# Mutating a nanobody against a Comamonas FHA domain-containing protein

The target was an FHA domain-containing protein from Comamonas odontotermitis.

Target sequence: MLPELLVKDANAQLLHSLIVKDGLFSVGREPGCAIVLSSPDISRRHAAFTHSSHFGVLAVEDHGSKNGIFVNGLQMRRSVLYTGDVVRVGNYLIHVRTGSSGPPGMDSVAARREGRAGDVTL

Starting nanobody (numbered sequentially, not by an antibody scheme): QVQLVESGGGLVQAGGSLRLSCAASGSVSSIMLMGWYRQAPGKERELVAAIIVVIDLTYYADSVKGRFTISRDNAKNTVYLQMNSLKPEDTAVYYCAAQLLGSTDAYWGQGTQVTVSS

Predicted starting complex, target first:
């Protein structure tokens, strides 16, 4: 099943949903992004998602944005994303409805929720 | 359009180390991810480690975290798996895999045997 992202504003109103195919998908203020967020606190090319159905991974990376990205409340340069994760970009929330499946033994949702021990930091 | 050639497998005693290499050729600029799978006798193939090339992000199976490190040589389009503190349970055929941008299919190497004796 392909990942689904739900984009919500500061009032938790659903603005957009996206079924994430394999590839790289940008988020930013620039009109060519896959997710366009029109607030001035959003960089033109703020961040991007990468998805591979074969490897079972969904990830996000901050692309040198002014204000960064936050995964479940922690500022991250990059992170693997699992179901239930929330990525904050400015005042917008991007909910991961279906995320990384990972190989057996890679399920760390409870660990991420407790200690924010990241899957990967570089 | 991509060929993957593994090397570096062999026989090693428990606690030892091996370094696997996977050289990619062909349409290498389109590689989105590369990684290592392994398959032990009688078991299903499992992902061991991967690198998301386009964002330079690595991730690992829990069973190998802290012991294995995946890395990439940008100039040679080569991915390495440094395997330290090897255990008999790591015995398997290790396969390199790659996925290209715009494709849902993976490309596979021929596999390299890793045998860890106690």
């Amino acid at each position: 099943m392909l990942p689904e992202l739900l984009v919500k504003d500061a009032n938790a109103q659903l603005l957009h949903s996206l079924i994430v195919k394999d590839g790289l998908f940008s988020v930013g203020r620039e009109p060519g992004c896959a997710i366009v967020l029109s607030s001035p606190d959003i960089s033109r090319r703020h961040a991007a998602f990468t998805h591979s159905s074969h490897f079972g991974v969904l990830a996000v990376e901050d692309h040198g944005s002014k204000n960064g990205i936050f995964v479940n409340g922690l500022q991250m340069r990059r992170s693997v994303l699992y179901t239930g994760d929330v990525v904050r970009v400015g005042n917008y929330l991007i909910h991961v409805r279906t995320g990384s499946s990972g190989p057996p033994g890679m399920d760390s949702v409870a660990a991420r929720r407790e200690g924010r021990a990241g899957d990967v930091t570089l | 359009q991509v060929q993957l050639v593994e090397s570096g497998g062999g026989l090693v005693q428990a606690g030892g180390s091996l370094r696997l290499s996977c050289a990619a050729s062909g349409s290498v600029s389109s590689i989105m991810l590369m990684g290592w799978y392994r398959q032990a006798p009688g078991k299903e193939r499992e992902l061991v480690a991967a690198i998301i090339v386009v964002i330079d992000l690595t991730y690992y199976a829990d069973s190998v975290k802290g012991r294995f490190t995946i890395s990439r040589d940008n100039a040679k389009n080569t991915v390495y798996l440094q395997m330290n503190s090897l255990k008999p349970e790591d015995t398997a055929v290790y396969y390199c895999a790659a996925q290209l941008l715009g494709s849902t299919d993976a490309y596979w190497g021929q596999g390299t045997q890793v045998t860890v004796s106690s």

All structures here were computed models, so the binding outcomes were predictions rather than measurements.

## 1. Leu57 to Gln, Gln99 to Thr

Binder Leu57, in CDR2, lay against target Arg78, Ser79 and Val80. Gln99, in CDR3, hydrogen-bonded to target Asp22 and Ser52 and touched target Phe55. With this pair, predicted binding got far worse. No reliable complex emerged. Lost nonpolar packing, lost hydrogen bonds or both could have been responsible.

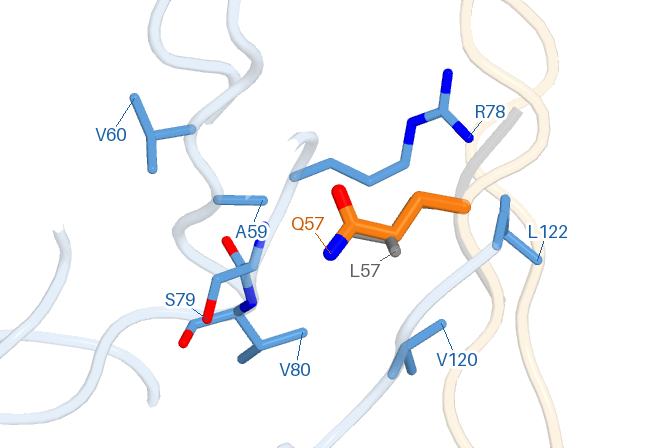
Leu57 to Gln overlaid on the earlier pose, with the old side chain gray, the new orange, and target residues including Arg78, Ser79 and Val80 blue. Each close-up shows one of several predicted models, with close polar atoms joined by dashes; the discussion ignores those that don't recur across predictions.

## 2. Ile52 to Thr

Ile52, in CDR2, rested on target Thr50 and Val57. Next to the incumbent, still the starting design, this mutant was predicted to bind far worse. Its placement was uncertain. Threonine is branched like isoleucine but smaller and polar, suggesting that this spot needed hydrophobic bulk.

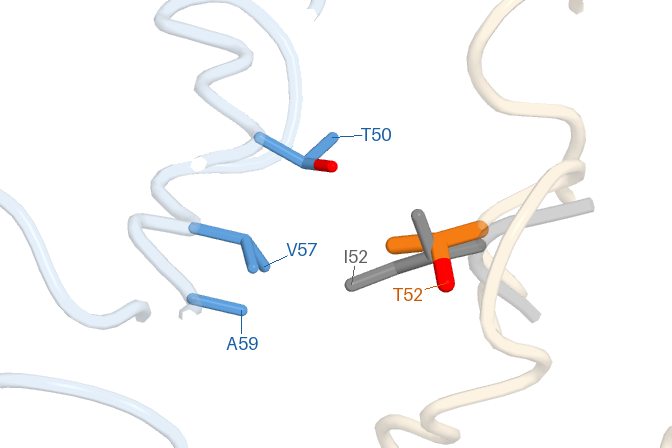
Ile52 to Thr beside target Thr50, Val57 and Ala59.

## 3. Ile52 to Val, Thr104 to Arg

Binder Ile52 contacted target Thr50 and Val57, while CDR3's Thr104 only grazed target Asp22 and His54. Taken together, the mutations appeared to disfavor binding in the model. No dependable pose was found. Valine may have underfilled the site, though the arginine could also have contributed.

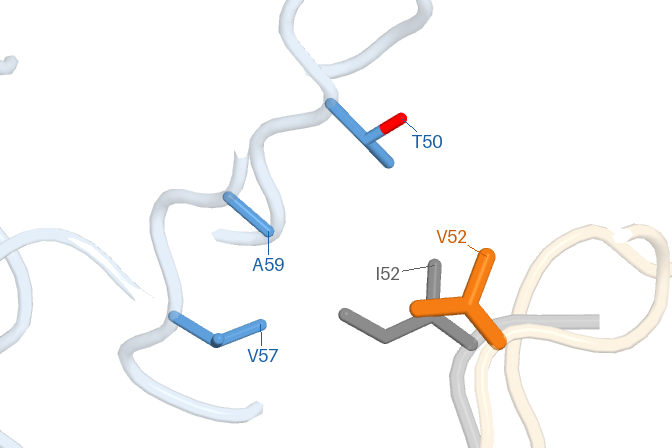
Ile52 to Val overlaid on the earlier pose, near target Thr50, Val57 and Ala59.

## 4. Ile55 to Phe

Ile55, in CDR2, touched target Glu61 and hydrogen-bonded through its backbone to target Arg78. When it came to this mutation, predicted binding got better, and the mutant became the incumbent.

The phenylalanine kept both interactions and added target Leu24, Ala48, Phe49, Thr50, Ala59 and Val60. The pose shifted, taking binder Met32 and Ile52 off target Thr50. The ring probably repaid that loss by covering a largely nonpolar patch that isoleucine had left unused.

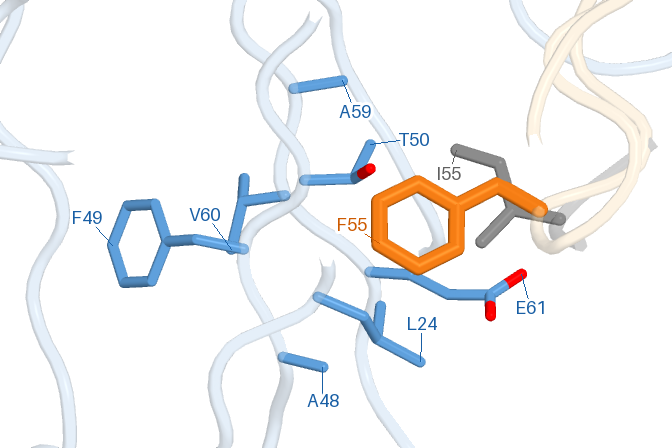
Ile55 to Phe in the new pose, among target Leu24, Ala48, Phe49 and Glu61.

## 5. Met32 to Leu, Phe55 to Ile

Met32, in CDR1, touched target Gly23 and Ser52, and binder Phe55 covered its newly gained patch. Against the incumbent, this mutant was expected to bind far worse. It could not be placed reliably. Removing the ring presumably hurt, but the starting design had a defined pose with Ile55, so suspicion also fell on the branched Leu32.

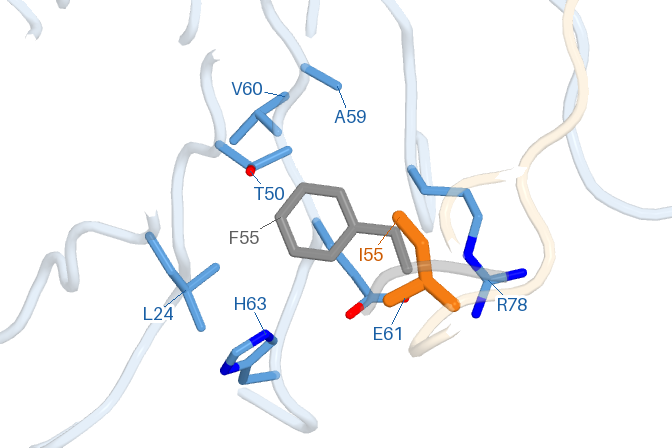
Phe55 to Ile overlaid on the earlier pose, near target Leu24, Thr50 and Glu61.

## 6. Leu101 to Arg

Leu101, in CDR3, sat against target Gly23. On its own, the mutation appeared to disfavor predicted binding. Arginine lost that contact and merely brushed target Leu24, although binder Asp62 gained a contact with target Gly105. Leucine likely made a better cover for the glycine backbone than a flexible, charged side chain did.

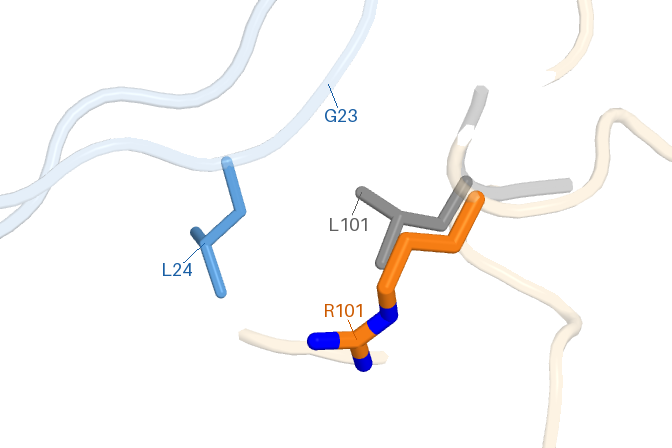
Leu101 to Arg beside target Gly23 and Leu24.

## 7. Leu57 to Lys

Binder Leu57 lay along the target strand carrying Arg78, Ser79 and Val80. With lysine there, predicted binding got far worse. The model gave no trustworthy pose. A positive charge probably suited neither the nonpolar valine nor the nearby arginine.

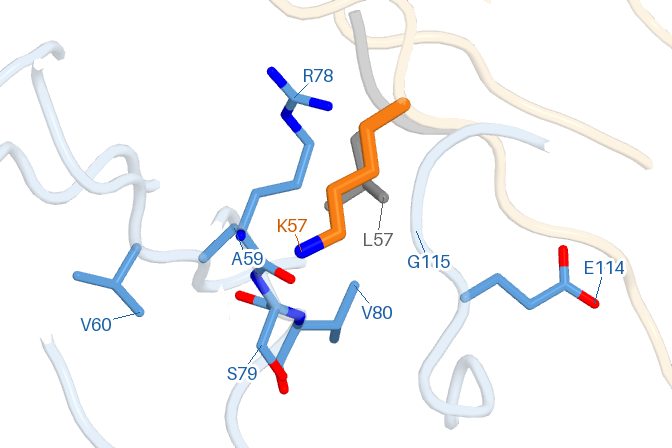
Leu57 to Lys overlaid on the earlier pose, near target Arg78, Ser79 and Val80.

## 8. Asp105 to Gln

Asp105, in CDR3, scarcely reached target His54. The mutant was predicted to bind about as well as the incumbent and was not kept. Glutamine made the same glancing contact, apparently too marginal to matter.

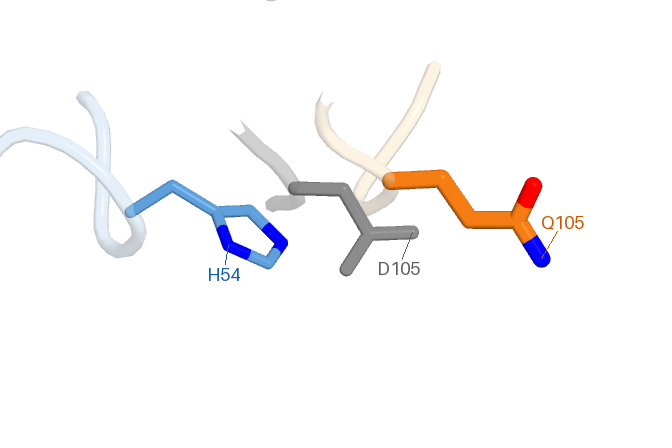
Asp105 to Gln beside target His54.

## 9. Met32 to Tyr, Leu57 to Lys

Binder Met32 met target Gly23 and Ser52, and binder Leu57 met target Arg78 through Val80. Together, the mutations appeared to strongly disfavor modelled binding. No convincing complex formed. Lys57 alone had already done comparable damage, so the tyrosine's effect could not be read.

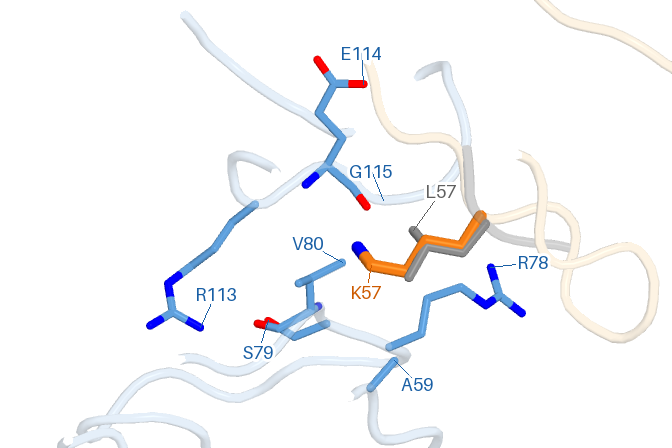
Leu57 to Lys overlaid on the earlier pose, near target Arg78, Val80 and Glu114.

## 10. Phe55 to Lys, Tyr59 to Phe

Binder Phe55 covered the patch around target Leu24 and Phe49. Tyr59, also in CDR2, touched target Val57 and hydrogen-bonded to the backbone of the target's own Phe55. For this pair, predicted binding got far worse. The pose was unresolved. Putting a charge on the nonpolar patch seemed the likelier cause, but this mutant could not separate that from losing the hydroxyl.

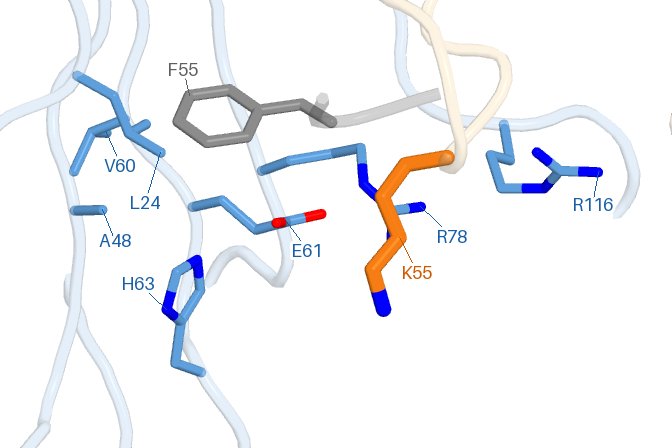
Phe55 to Lys overlaid on the earlier pose, near target Leu24, Ala48 and Glu61.

## 11. Met34 to Val

Met34, in CDR1, made only faint contact with target Phe55. Next to the incumbent, the mutant bound about equally well in the prediction and was set aside. Valine stayed just as peripheral, which may explain the indifference.

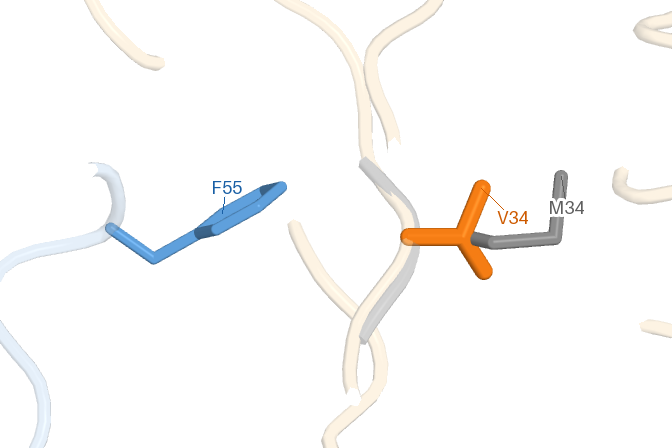
Met34 to Val in the new pose, beside target Phe55.

## 12. Met34 to Ile, Asp105 to Lys

Binder Met34 and Asp105 skimmed target Phe55 and His54, respectively. Taken together, the mutations appeared to favor predicted binding, and both entered the incumbent. Ile34 still hardly reached target Phe55, and Lys105 had no consistent partner. The contacts did not explain the gain, and neither mutation could be credited alone.

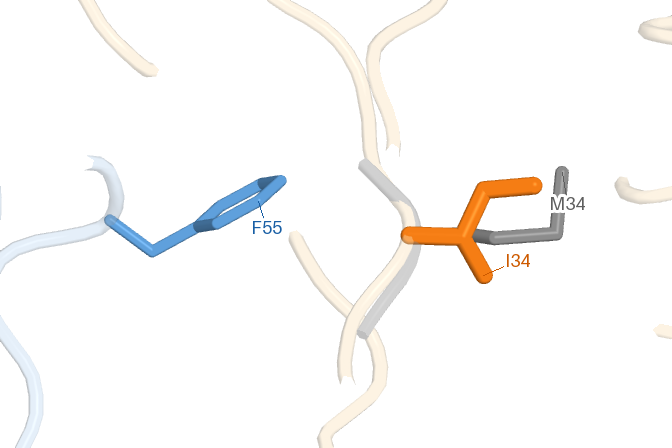
Met34 to Ile in the new pose, beside target Phe55.

## 13. Met32 to Leu, Leu57 to Trp

Binder Met32 rested on target Gly23 and Ser52, and binder Leu57 on target Arg78 through Val80. When it came to these mutations, predicted binding got far worse.

Leu32 touched target Thr50 instead, while Trp57 kept leucine's partners. The pose shifted, and binder Phe55 lost target Leu24, Ala48 and Phe49. Either mutation may have pulled that ring partly off its patch.

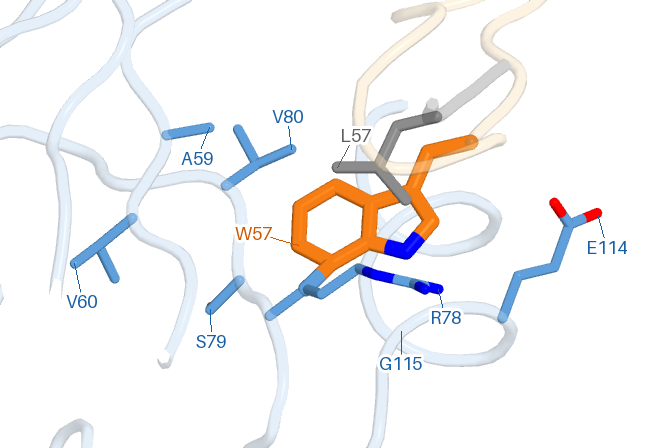
Leu57 to Trp beside target Arg78, Ser79 and Val80.

## 14. Ile52 to Met, Ala97 to Lys

Binder Ile52 leaned on target Val57, and CDR3's Ala97 lightly touched target Phe55. Compared with the incumbent, this mutant was predicted to bind far worse.

Yet Met52 added target Ala59, Lys97 pressed against target His54 and Phe55 and hydrogen-bonded to the His54 backbone, and binder Gln99 also reached that histidine. These gains did not explain the loss, though partly burying a charge might have outweighed them.

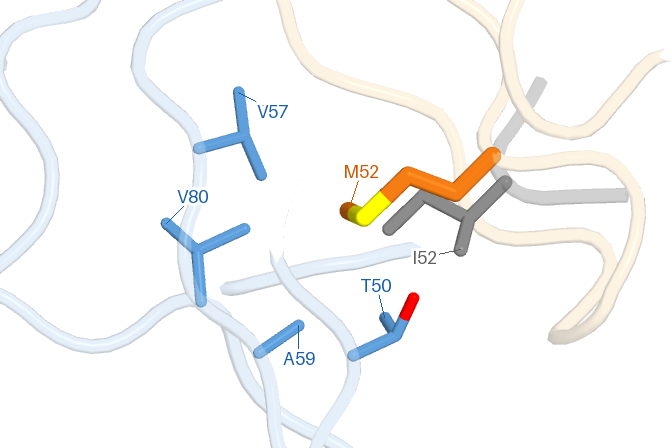
Ile52 to Met beside target Thr50, Val57, Ala59 and Val80.

## 15. Leu57 to Glu, Gln99 to Ser

Binder Leu57 covered target Arg78 through Val80, and binder Gln99 hydrogen-bonded to target Asp22 and Ser52. As a pair, the mutations appeared to strongly disfavor computed binding. No credible pose resulted. Glutamate may have spoiled the nonpolar packing, and serine may have been too short to keep those bonds.

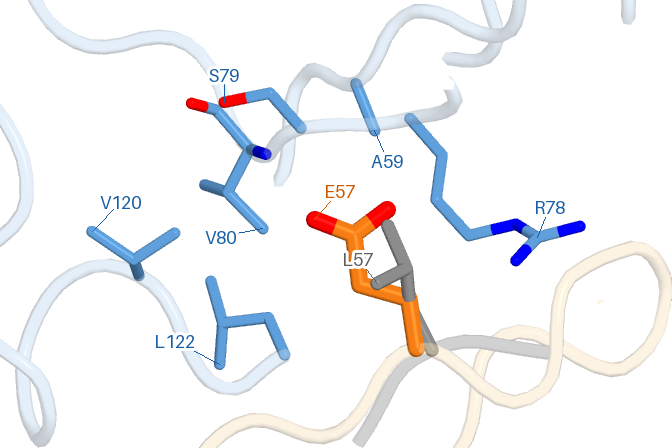
Leu57 to Glu overlaid on the earlier pose, near target Arg78, Ser79 and Val80.

## 16. Tyr59 to Phe

Binder Tyr59 hydrogen-bonded to the target Phe55 backbone and touched target Val57, Met106 and Leu122. With this mutation, predicted binding got better, making it the incumbent.

The pose shifted, and Phe59 retained only target Val57. The shrinking contacts did not explain the improvement; perhaps the hydroxyl cost more to desolvate than its bond returned. The result also pointed to Lys55 as the trouble in mutant 10.

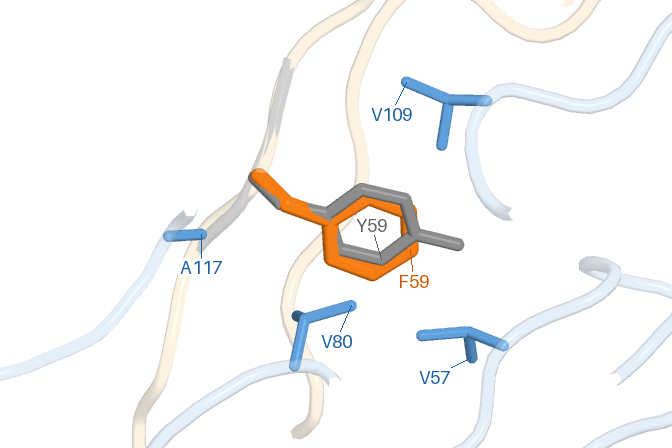
Tyr59 to Phe in the new pose, near target Val57, Val80, Val109 and Ala117.

## What the predictions favored

The best design carried Met34 to Ile, Ile55 to Phe, Tyr59 to Phe and Asp105 to Lys. It had a confidently modelled interface and was predicted to bind far better than the start.

Final sequence: QVQLVESGGGLVQAGGSLRLSCAASGSVSSIMLIGWYRQAPGKERELVAAIIVVFDLTFYADSVKGRFTISRDNAKNTVYLQMNSLKPEDTAVYYCAAQLLGSTKAYWGQGTQVTVSS

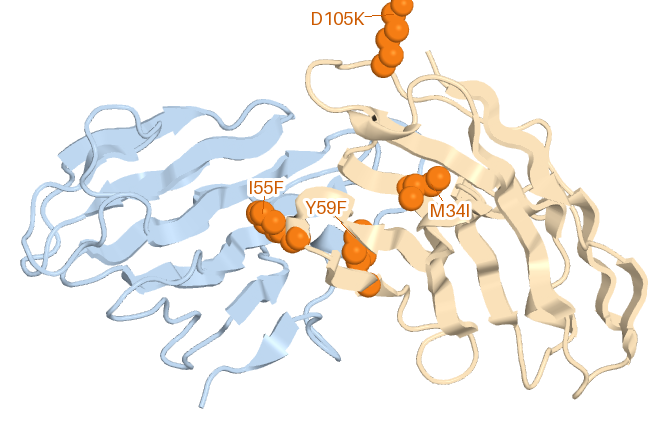
The final complex, with the target pale blue, the binder pale orange and side chains that differ from the start as orange spheres.

The predictions favored a hydrophobic CDR2 against the target's strands: phenylalanine at 55 over target Leu24, Ala48 and Phe49, isoleucine at 52 and phenylalanine at 59 on target Val57, and leucine at 57 along target Arg78 and Ser79.

Binder Leu33, Tyr37, Leu47 and Ala50, never varied, surrounded target Phe55, with Tyr37 hydrogen-bonding to the target His54 backbone. Binder Gln99 supplied hydrogen bonds to target Asp22 and Ser52, and binder Met32 covered target Gly23. Both looked worth keeping, though neither was mutated alone against an incumbent.

The models argued against threonine at binder position 52, lysine at 57, arginine at 101 and probably lysine at 55. Every mutant replacing Ile52 or Leu57 fared worse, and extra contacts alone did not guarantee better predicted binding.